Interviewer: What surface of the target does this minibinder cover?

Designer: The target is the AroM protein from Synergistales. Two binder helices lie across an acidic helix, the loop that follows it and the edge of a strand. All structures and binding effects here are computed, not measured.

Interviewer: The target sequence is MKKVIGTVTIGQSPRTDVIPDVASILGPDIEIREAGALDGLSPEIIASFAPGEGDYVLVTRLADGTSVQVAEQHITPRIHEKIAEHFTGGIPVVLLLCTGEFPDFETGGLLIRPQKVLFNAVAAVAKGMRIGILTPSPEQVDQSENRWGSLSPFVRAVPSSPYVNAMEAARTAAEELKEWKAEITVLDCIGYTLAIRSLVREITDRPVLLARGVAASMVKELIG

The starting binder is SRRARRRRLQEMFQAVYEKLKAKDGSEENKELLKELEEKYVEKRKATNVESFDEIEKYLKKFQ

Here is the predicted structure of the unmutated complex.
Amino acid sequence: MKKVIGTVTIGQSPRTDVIPDVASILGPDIEIREAGALDGLSPEIIASFAPGEGDYVLVTRLADGTSVQVAEQHITPRIHEKIAEHFTGGIPVVLLLCTGEFPDFETGGLLIRPQKVLFNAVAAVAKGMRIGILTPSPEQVDQSENRWGSLSPFVRAVPSSPYVNAMEAARTAAEELKEWKAEITVLDCIGYTLAIRSLVREITDRPVLLARGVAASMVKELIG
Amino acid sequence: SRRARRRRLQEMFQAVYEKLKAKDGSEENKELLKELEEKYVEKRKATNVESFDEIEKYLKKFQ
């Protein structure tokens, strides 16, 4: 029988921008069952989730590929419900496909959080090294250097959109990190792809850790 | 800007760190390197002018 894992996204499934890479890592003997917090909801209900003043804002994708902003308070319970549905249905491992910081859920199985897996993988192998980081936008550079700076005194974050001219942005970022002499590069967003990992590795000629890559590899190790 | 200053202080820290690392592997020097790194990381987290002034003053002791 084919082994099965679950995924949960903030928005709507299927995540055709993410799952093909994950599937390539997991291999053909593992089935992926996707769920999204906004699955099955009408556009009117989704619009009612729009953030107001003071709300924590999440940005996510609908099934048609467009982006939407939603208030976290409407999303967190739905994510918890979708995770629980996977575990109750007998799925042993769930991969969370989001970049937001969510509270720790009480779960009936193994919940894989790519941001936590990535951070701890970097802590395990690269503490004290010159750590280059790709982060999605210029506004995130300072917070990224502060966060990754807890693992090393030598950090450099470079903005690189994983969505807009992504390969050219990654090339430019990797060239900066090569010049800076990064000893390892961290692709700190679920949106960065295997292709971007290959490009950054080629340009810098140094190890690269990819959020979706390490998370999927962890899933593979867990269920095999 | 604060980012530019932070990055300049990081370069200054690296120069000091490499200078101390190159001396030898004595236990005194290893402990000094550890203290230097811890103080730098602690003060960088605050990300304000006072913390950057303190880092710079501290690093200048080693130049």

Should I prioritize Q10M/F13M/R44Y?

Designer: No, predicted binding falls, and the starting design remains the running best. In the binder's first helix, Gln10 hydrogen-bonds to the backbone of target Val155, and Phe13 rests on target Pro153 and Phe154. Arg44, in the second helix, bonds to the target backbone at Gly149, Ser152 and Pro153. Methionine and tyrosine probably cannot reproduce those bonds, but the variant has no reliable placement to inspect.

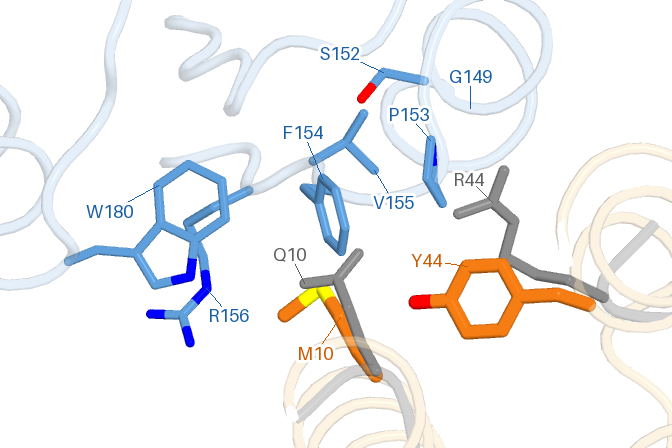
R44Y and Q10M overlaid on the earlier pose near target Gly149, Pro153, Phe154 and Val155, with old side chains gray, new ones orange and target residues blue. Here and below, any dashes link polar atoms that lie close in one sampled model; the description keeps to bonds found in a majority of the models.

Interviewer: Before I order R6H/Y17F/Y40H, does it hurt binding?

Designer: No, it is predicted to help greatly, and becomes the running best. Binder Arg6 forms salt bridges with target Asp142 and Glu145; His6 lies against both and hydrogen-bonds to Glu145. Phe17 adds target Pro153 to the tyrosine's contact with Phe154, and His40 touches target Gly149 as well as Pro153.

The binder also shifts: its Gln14 gains bonds to the backbone of Pro153 and Val155, while its Arg3 leaves target Val141 and Asp142. Smaller side chains may allow a closer fit, though no single substitution can take the credit.

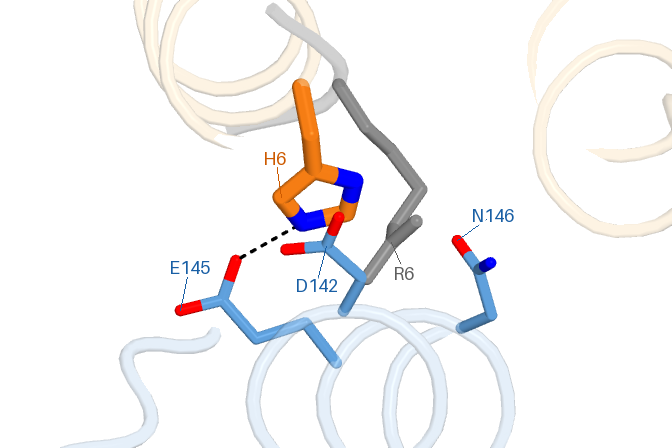
R6H near target Asp142, Glu145 and Asn146, with the old binder overlaid on the new pose.

Interviewer: Would H6Y/Q14V/R44S count as affinity maturation?

Designer: No, predicted affinity erodes sharply, leaving the binding position uncertain. Tyrosine may be too large for His6's place beside target Glu145. Valine's side chain cannot make Gln14's hydrogen bonds, and serine lacks Arg44's reach along target Asn146, Gly149 and Ser150. Any of these could contribute.

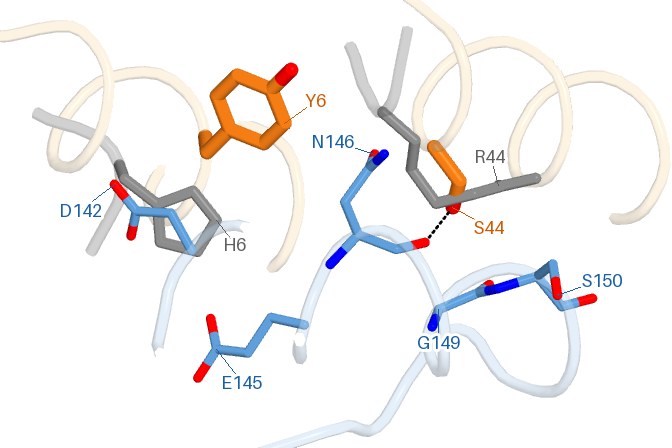
R44S and H6Y near target Asp142, Glu145, Asn146, Gly149 and Ser150.

Interviewer: Does E11D/V16T/K21Y deserve priority?

Designer: Yes, predicted binding rises, and this is the new running best. Tyr21, in the first helix, replaces lysine against target Phe154, where an aromatic ring may be the better partner. However, the shorter Asp11 gives up Glu11's salt bridge and only grazes target Arg156, and position 16 has no steady contact either way. The contacts explain the gain only in part.

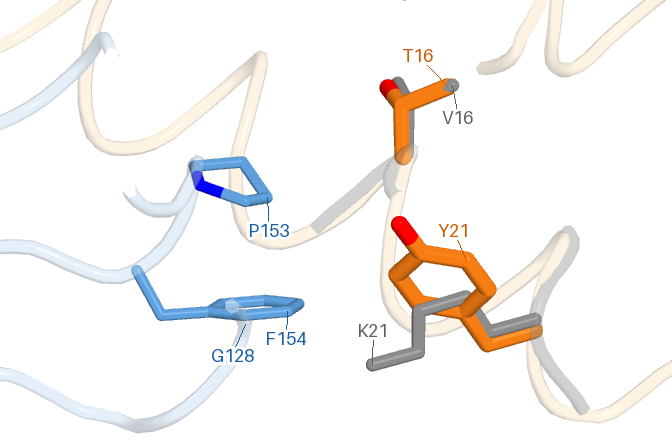
K21Y and V16T, with target Gly128, Pro153 and Phe154.

Interviewer: Would ordering Q10R/E18D/K43E cost me any binding?

Designer: Yes, modelled binding suffers badly, with no dependable arrangement of the complex. Binder Glu18 pairs with target Arg130 and leans on Phe154, and aspartate may be too short for that. Glu43 reverses the charge of a lysine that hydrogen-bonds to target Asn146. Arg10 adds bulk and charge where glutamine only brushes target Glu145 and Val155.

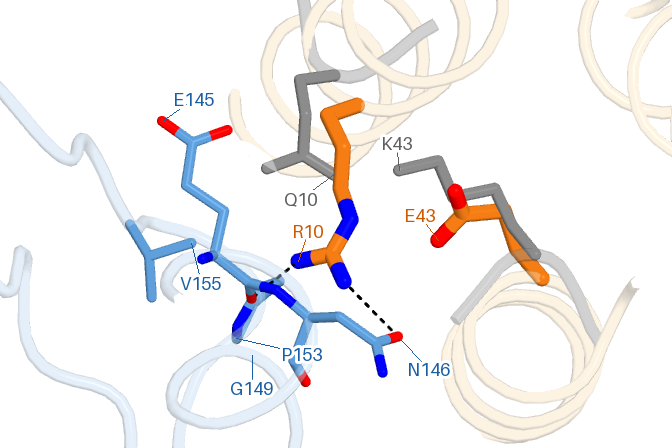
Q10R and K43E near target Glu145, Asn146, Pro153 and Val155.

Interviewer: Is R3I/R7V/F17Y an affinity-maturing change?

Designer: No, computed affinity drops steeply, and the binder has no clear placement. Its Arg3 and Arg7 form salt bridges with target Glu139 and Glu145, which hydrophobic side chains cannot do. Tyr17 also restores a hydroxyl beside the nonpolar Pro153 and Phe154 of the target, though the starting design accommodates one.

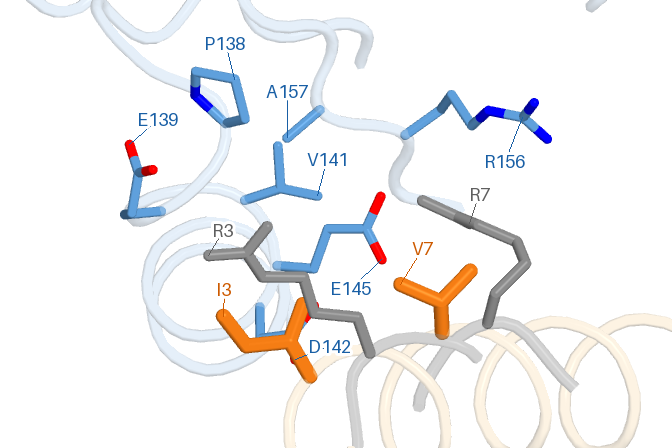
R7V and R3I overlaid on the earlier pose near target Glu139, Asp142, Glu145 and Arg156.

Interviewer: Should Y21L/K43Y/R44Q be among the binders I make?

Designer: No, predicted binding falls a long way. Leucine removes the binder's Tyr21 ring from target Phe154. In the second helix, Lys43 bonds to target Asn146 and Arg44 to the backbone of Gly149, and their replacements differ in both shape and charge. Without a trustworthy structure, I can't say which matters most.

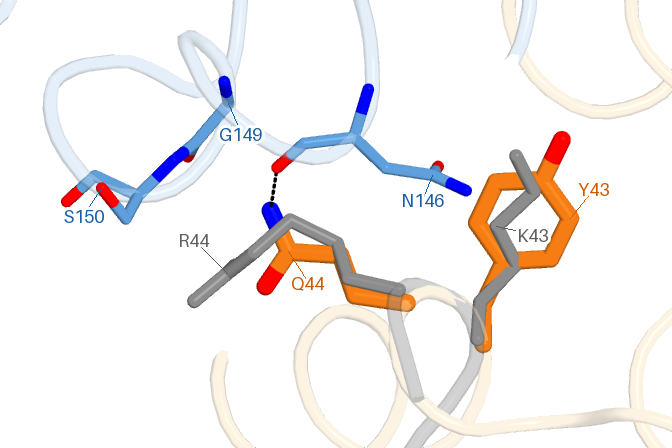
R44Q and K43Y near target Asn146, Gly149 and Ser150.

Interviewer: Before H6R/Q14S/H40F goes on the order sheet, does it hurt?

Designer: Yes, binding is expected to suffer heavily, and the variant finds no convincing fit. Serine is probably too short to cover target Phe154 as Gln14 does. The other substitutions replace the binder's histidines, beside target Asp142 and Pro153, with larger side chains that may not suit the shifted pose.

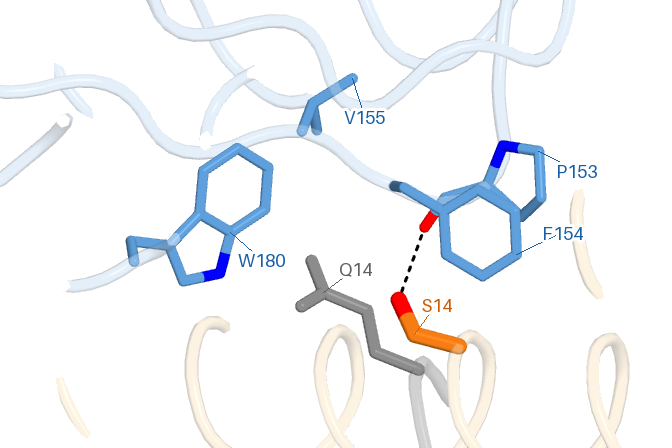
Q14S near target Pro153, Phe154, Val155 and Trp180.

Interviewer: Would R8K mature affinity?

Designer: Yes, predicted affinity improves, so it joins the running best. Position 8 is in the binder's first helix, and neither arginine nor lysine makes steady contact with the target. The charge is unchanged, and the contacts don't explain the gain.

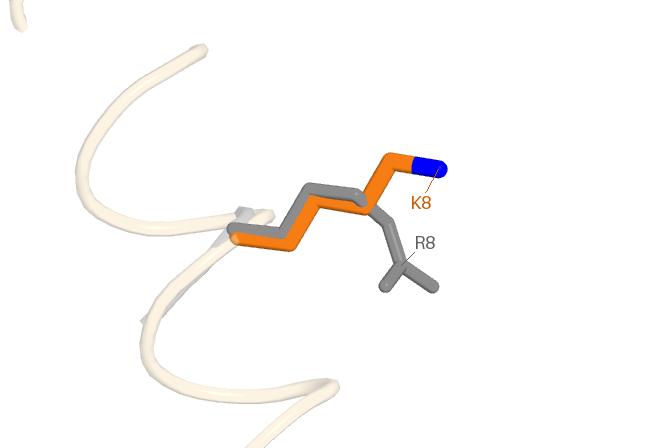
R8K, with no target residue close enough to be drawn.

Interviewer: Should I prioritize Q14I?

Designer: There is no particular reason to: predicted binding is about the same, and the running best keeps glutamine. Isoleucine retains the contact with target Phe154 but loses the hydrogen bond to the Val155 backbone. Meanwhile, binder Gln10 gains bonds to the backbone of Pro153 and Val155, which may compensate. So position 14 need not supply that bond itself.

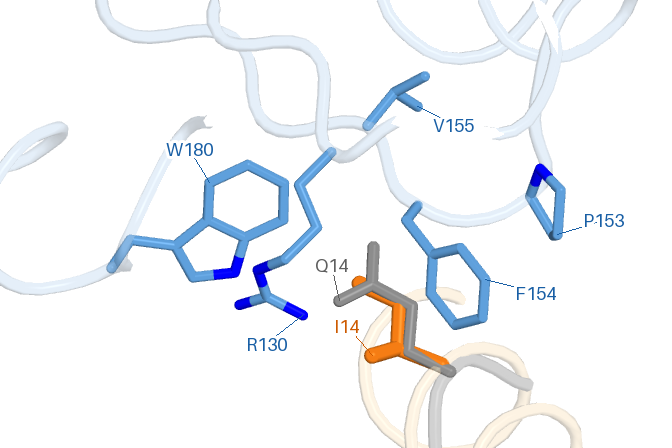
Q14I near target Pro153, Phe154, Val155 and Trp180.

Interviewer: If I order R3Q/Q14T/H40K, does binding suffer?

Designer: Yes, severely in the prediction. Gln3 loses the arginine's salt bridge with target Glu139, and Thr14 hardly reaches target Phe154. Lys40 gains bonds to the target backbone at Gly149 and Ser152, but gives up histidine's contact with Pro153. Binder Asp11 gains a salt bridge with target Arg156, while Arg7 and Arg44 lose some packing. The new polar contacts apparently cannot make up for the losses.

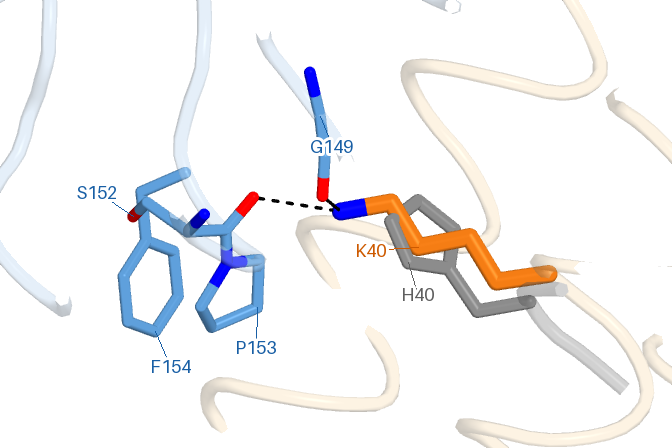
H40K near target Gly149, Ser152, Pro153 and Phe154.

Interviewer: Would you call Q14I/K23M/K43F affinity-maturing?

Designer: Yes, computed affinity rises, and all three enter the running best. Ile14 now touches target Trp180 as well as Phe154, a hydrophobic setting that suits it. Phe43 gives up lysine's hydrogen bond and just skims target Asn146, while binder His6 trades its bond to Glu145 for bonds to Asp142 and Asn146. Position 23, in a binder loop, has no steady contact before or after. Since Q14I alone is neutral, the gain seems to need at least one of its companions.

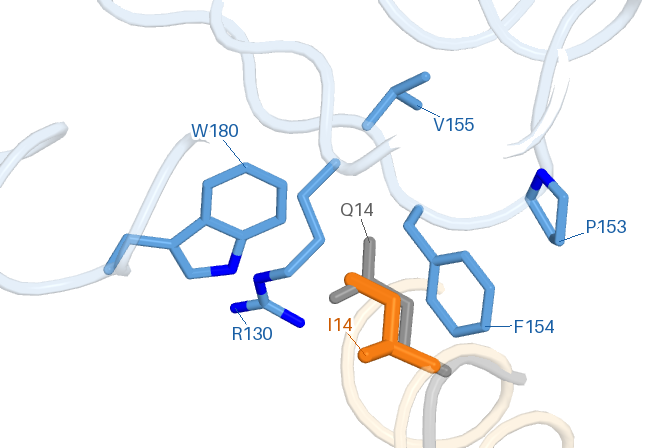
Q14I near target Arg130, Pro153, Phe154 and Trp180.

Interviewer: Is R3M/D11S/F43N worth prioritizing?

Designer: No, predicted binding falls sharply and the placement becomes unreliable. Binder Arg3 now rests on target Pro138, while Asp11 and Phe43 are only lightly in touch with target Arg156 and Asn146. Losing a positive charge near the acidic helix might matter, but these modest contacts don't explain so large a drop.

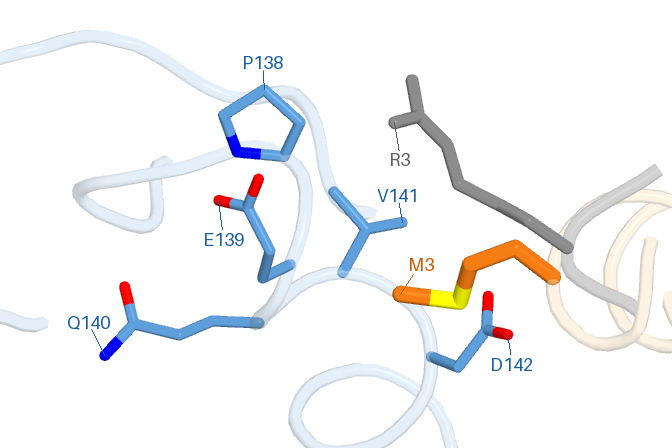
R3M overlaid on the earlier pose near target Pro138, Glu139 and Asp142.

Interviewer: Before I order R3I/E18G/Y21F, will it weaken binding?

Designer: Yes, the expected loss is large, with no well-defined complex. Glycine removes the side chain that links binder position 18 to target Arg130 and Phe154, and it tends to destabilize helices. Phe21 keeps a ring available for Phe154, so it looks milder, while Ile3 removes the arginine beside target Pro138. Their effects can't be separated.

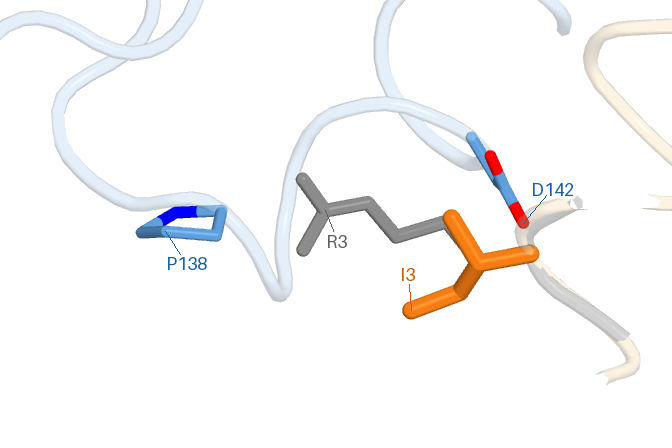
R3I overlaid on the earlier pose near target Pro138 and Asp142.

Interviewer: Does R7I/D11W/R44Y mature affinity?

Designer: No, modelled affinity erodes badly, and the binder's position is again in doubt. Its Arg7 lies against target Arg156 despite their like charges, so isoleucine removes a possible repulsion but also a long contacting side chain. Tryptophan adds bulk nearby. Tyrosine may be too rigid to follow target Asn146, Gly149 and Ser150 as Arg44 does.

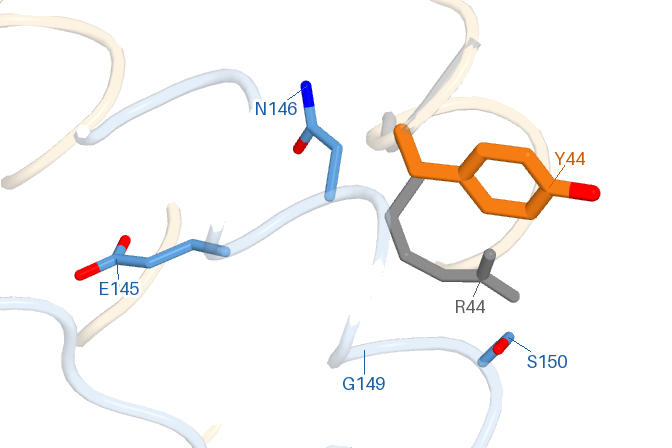
R44Y overlaid on the earlier pose near target Asn146, Gly149 and Ser150.

Interviewer: Should I give priority to R3F/D11F/I14V?

Designer: No, predicted binding falls steeply, and no credible placement emerges. Valine is a carbon smaller than Ile14 and may not span target Phe154 and Trp180. The phenylalanines replace charged binder residues beside target Pro138 and Arg156, in largely polar surroundings that may not reward them.

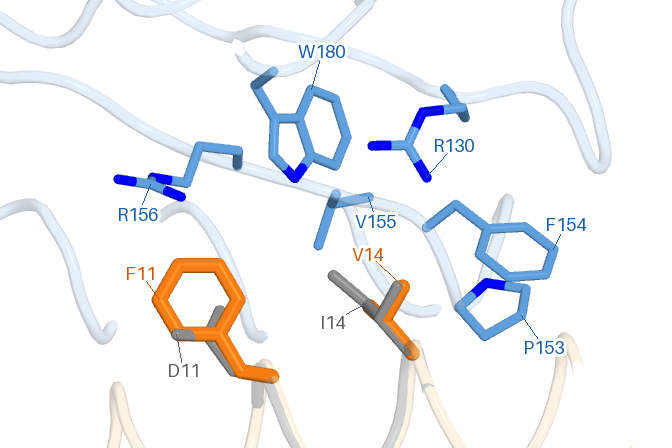
I14V and D11F overlaid on the earlier pose near target Phe154, Arg156 and Trp180.

Interviewer: Which design is best overall?

Designer: The one carrying R6H/R8K/E11D/Q14I/V16T/Y17F/K21Y/K23M/Y40H/K43F. It is predicted to bind far better than the start, with a confidently modelled interface. Its sequence is SRRARHRKLQDMFIATFEKLYAMDGSEENKELLKELEEKHVEFRKATNVESFDEIEKYLKKFQ

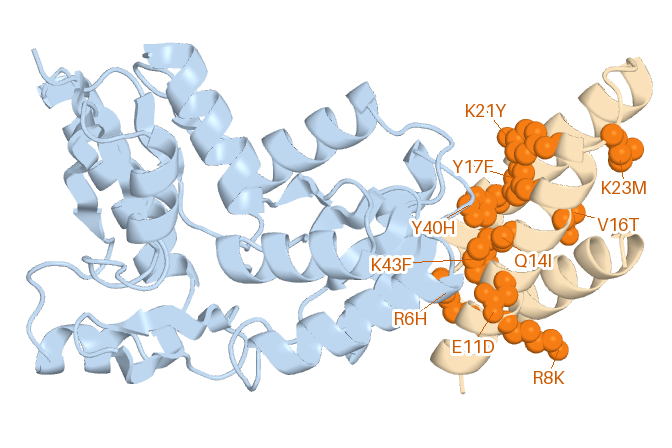
The final complex, with the target pale blue, the binder pale orange and side chains that differ from the start as orange spheres.

Interviewer: What does this target want from a binder?

Designer: The predictions favor enclosing target Pro153 and Phe154 with hydrophobic and ring-shaped side chains: Ile14, Phe17, Tyr21 and His40 on the binder. Around that core, they favor a glutamate at binder position 18 to reach target Arg130, and a glutamine at 10 to bond with the loop and strand backbone. Along the target's acidic helix, they favor a compact, hydrogen-bonding histidine at binder position 6 and a long, flexible arginine at 44.

They disfavor variants that shrink positions 14 or 18, put large aromatics at 11, or replace the arginines at 3, 7 or 44. Those substitutions always come in groups, so each warning is an inference. Extra salt bridges are not enough on their own: some variants improve in the predictions while giving them up.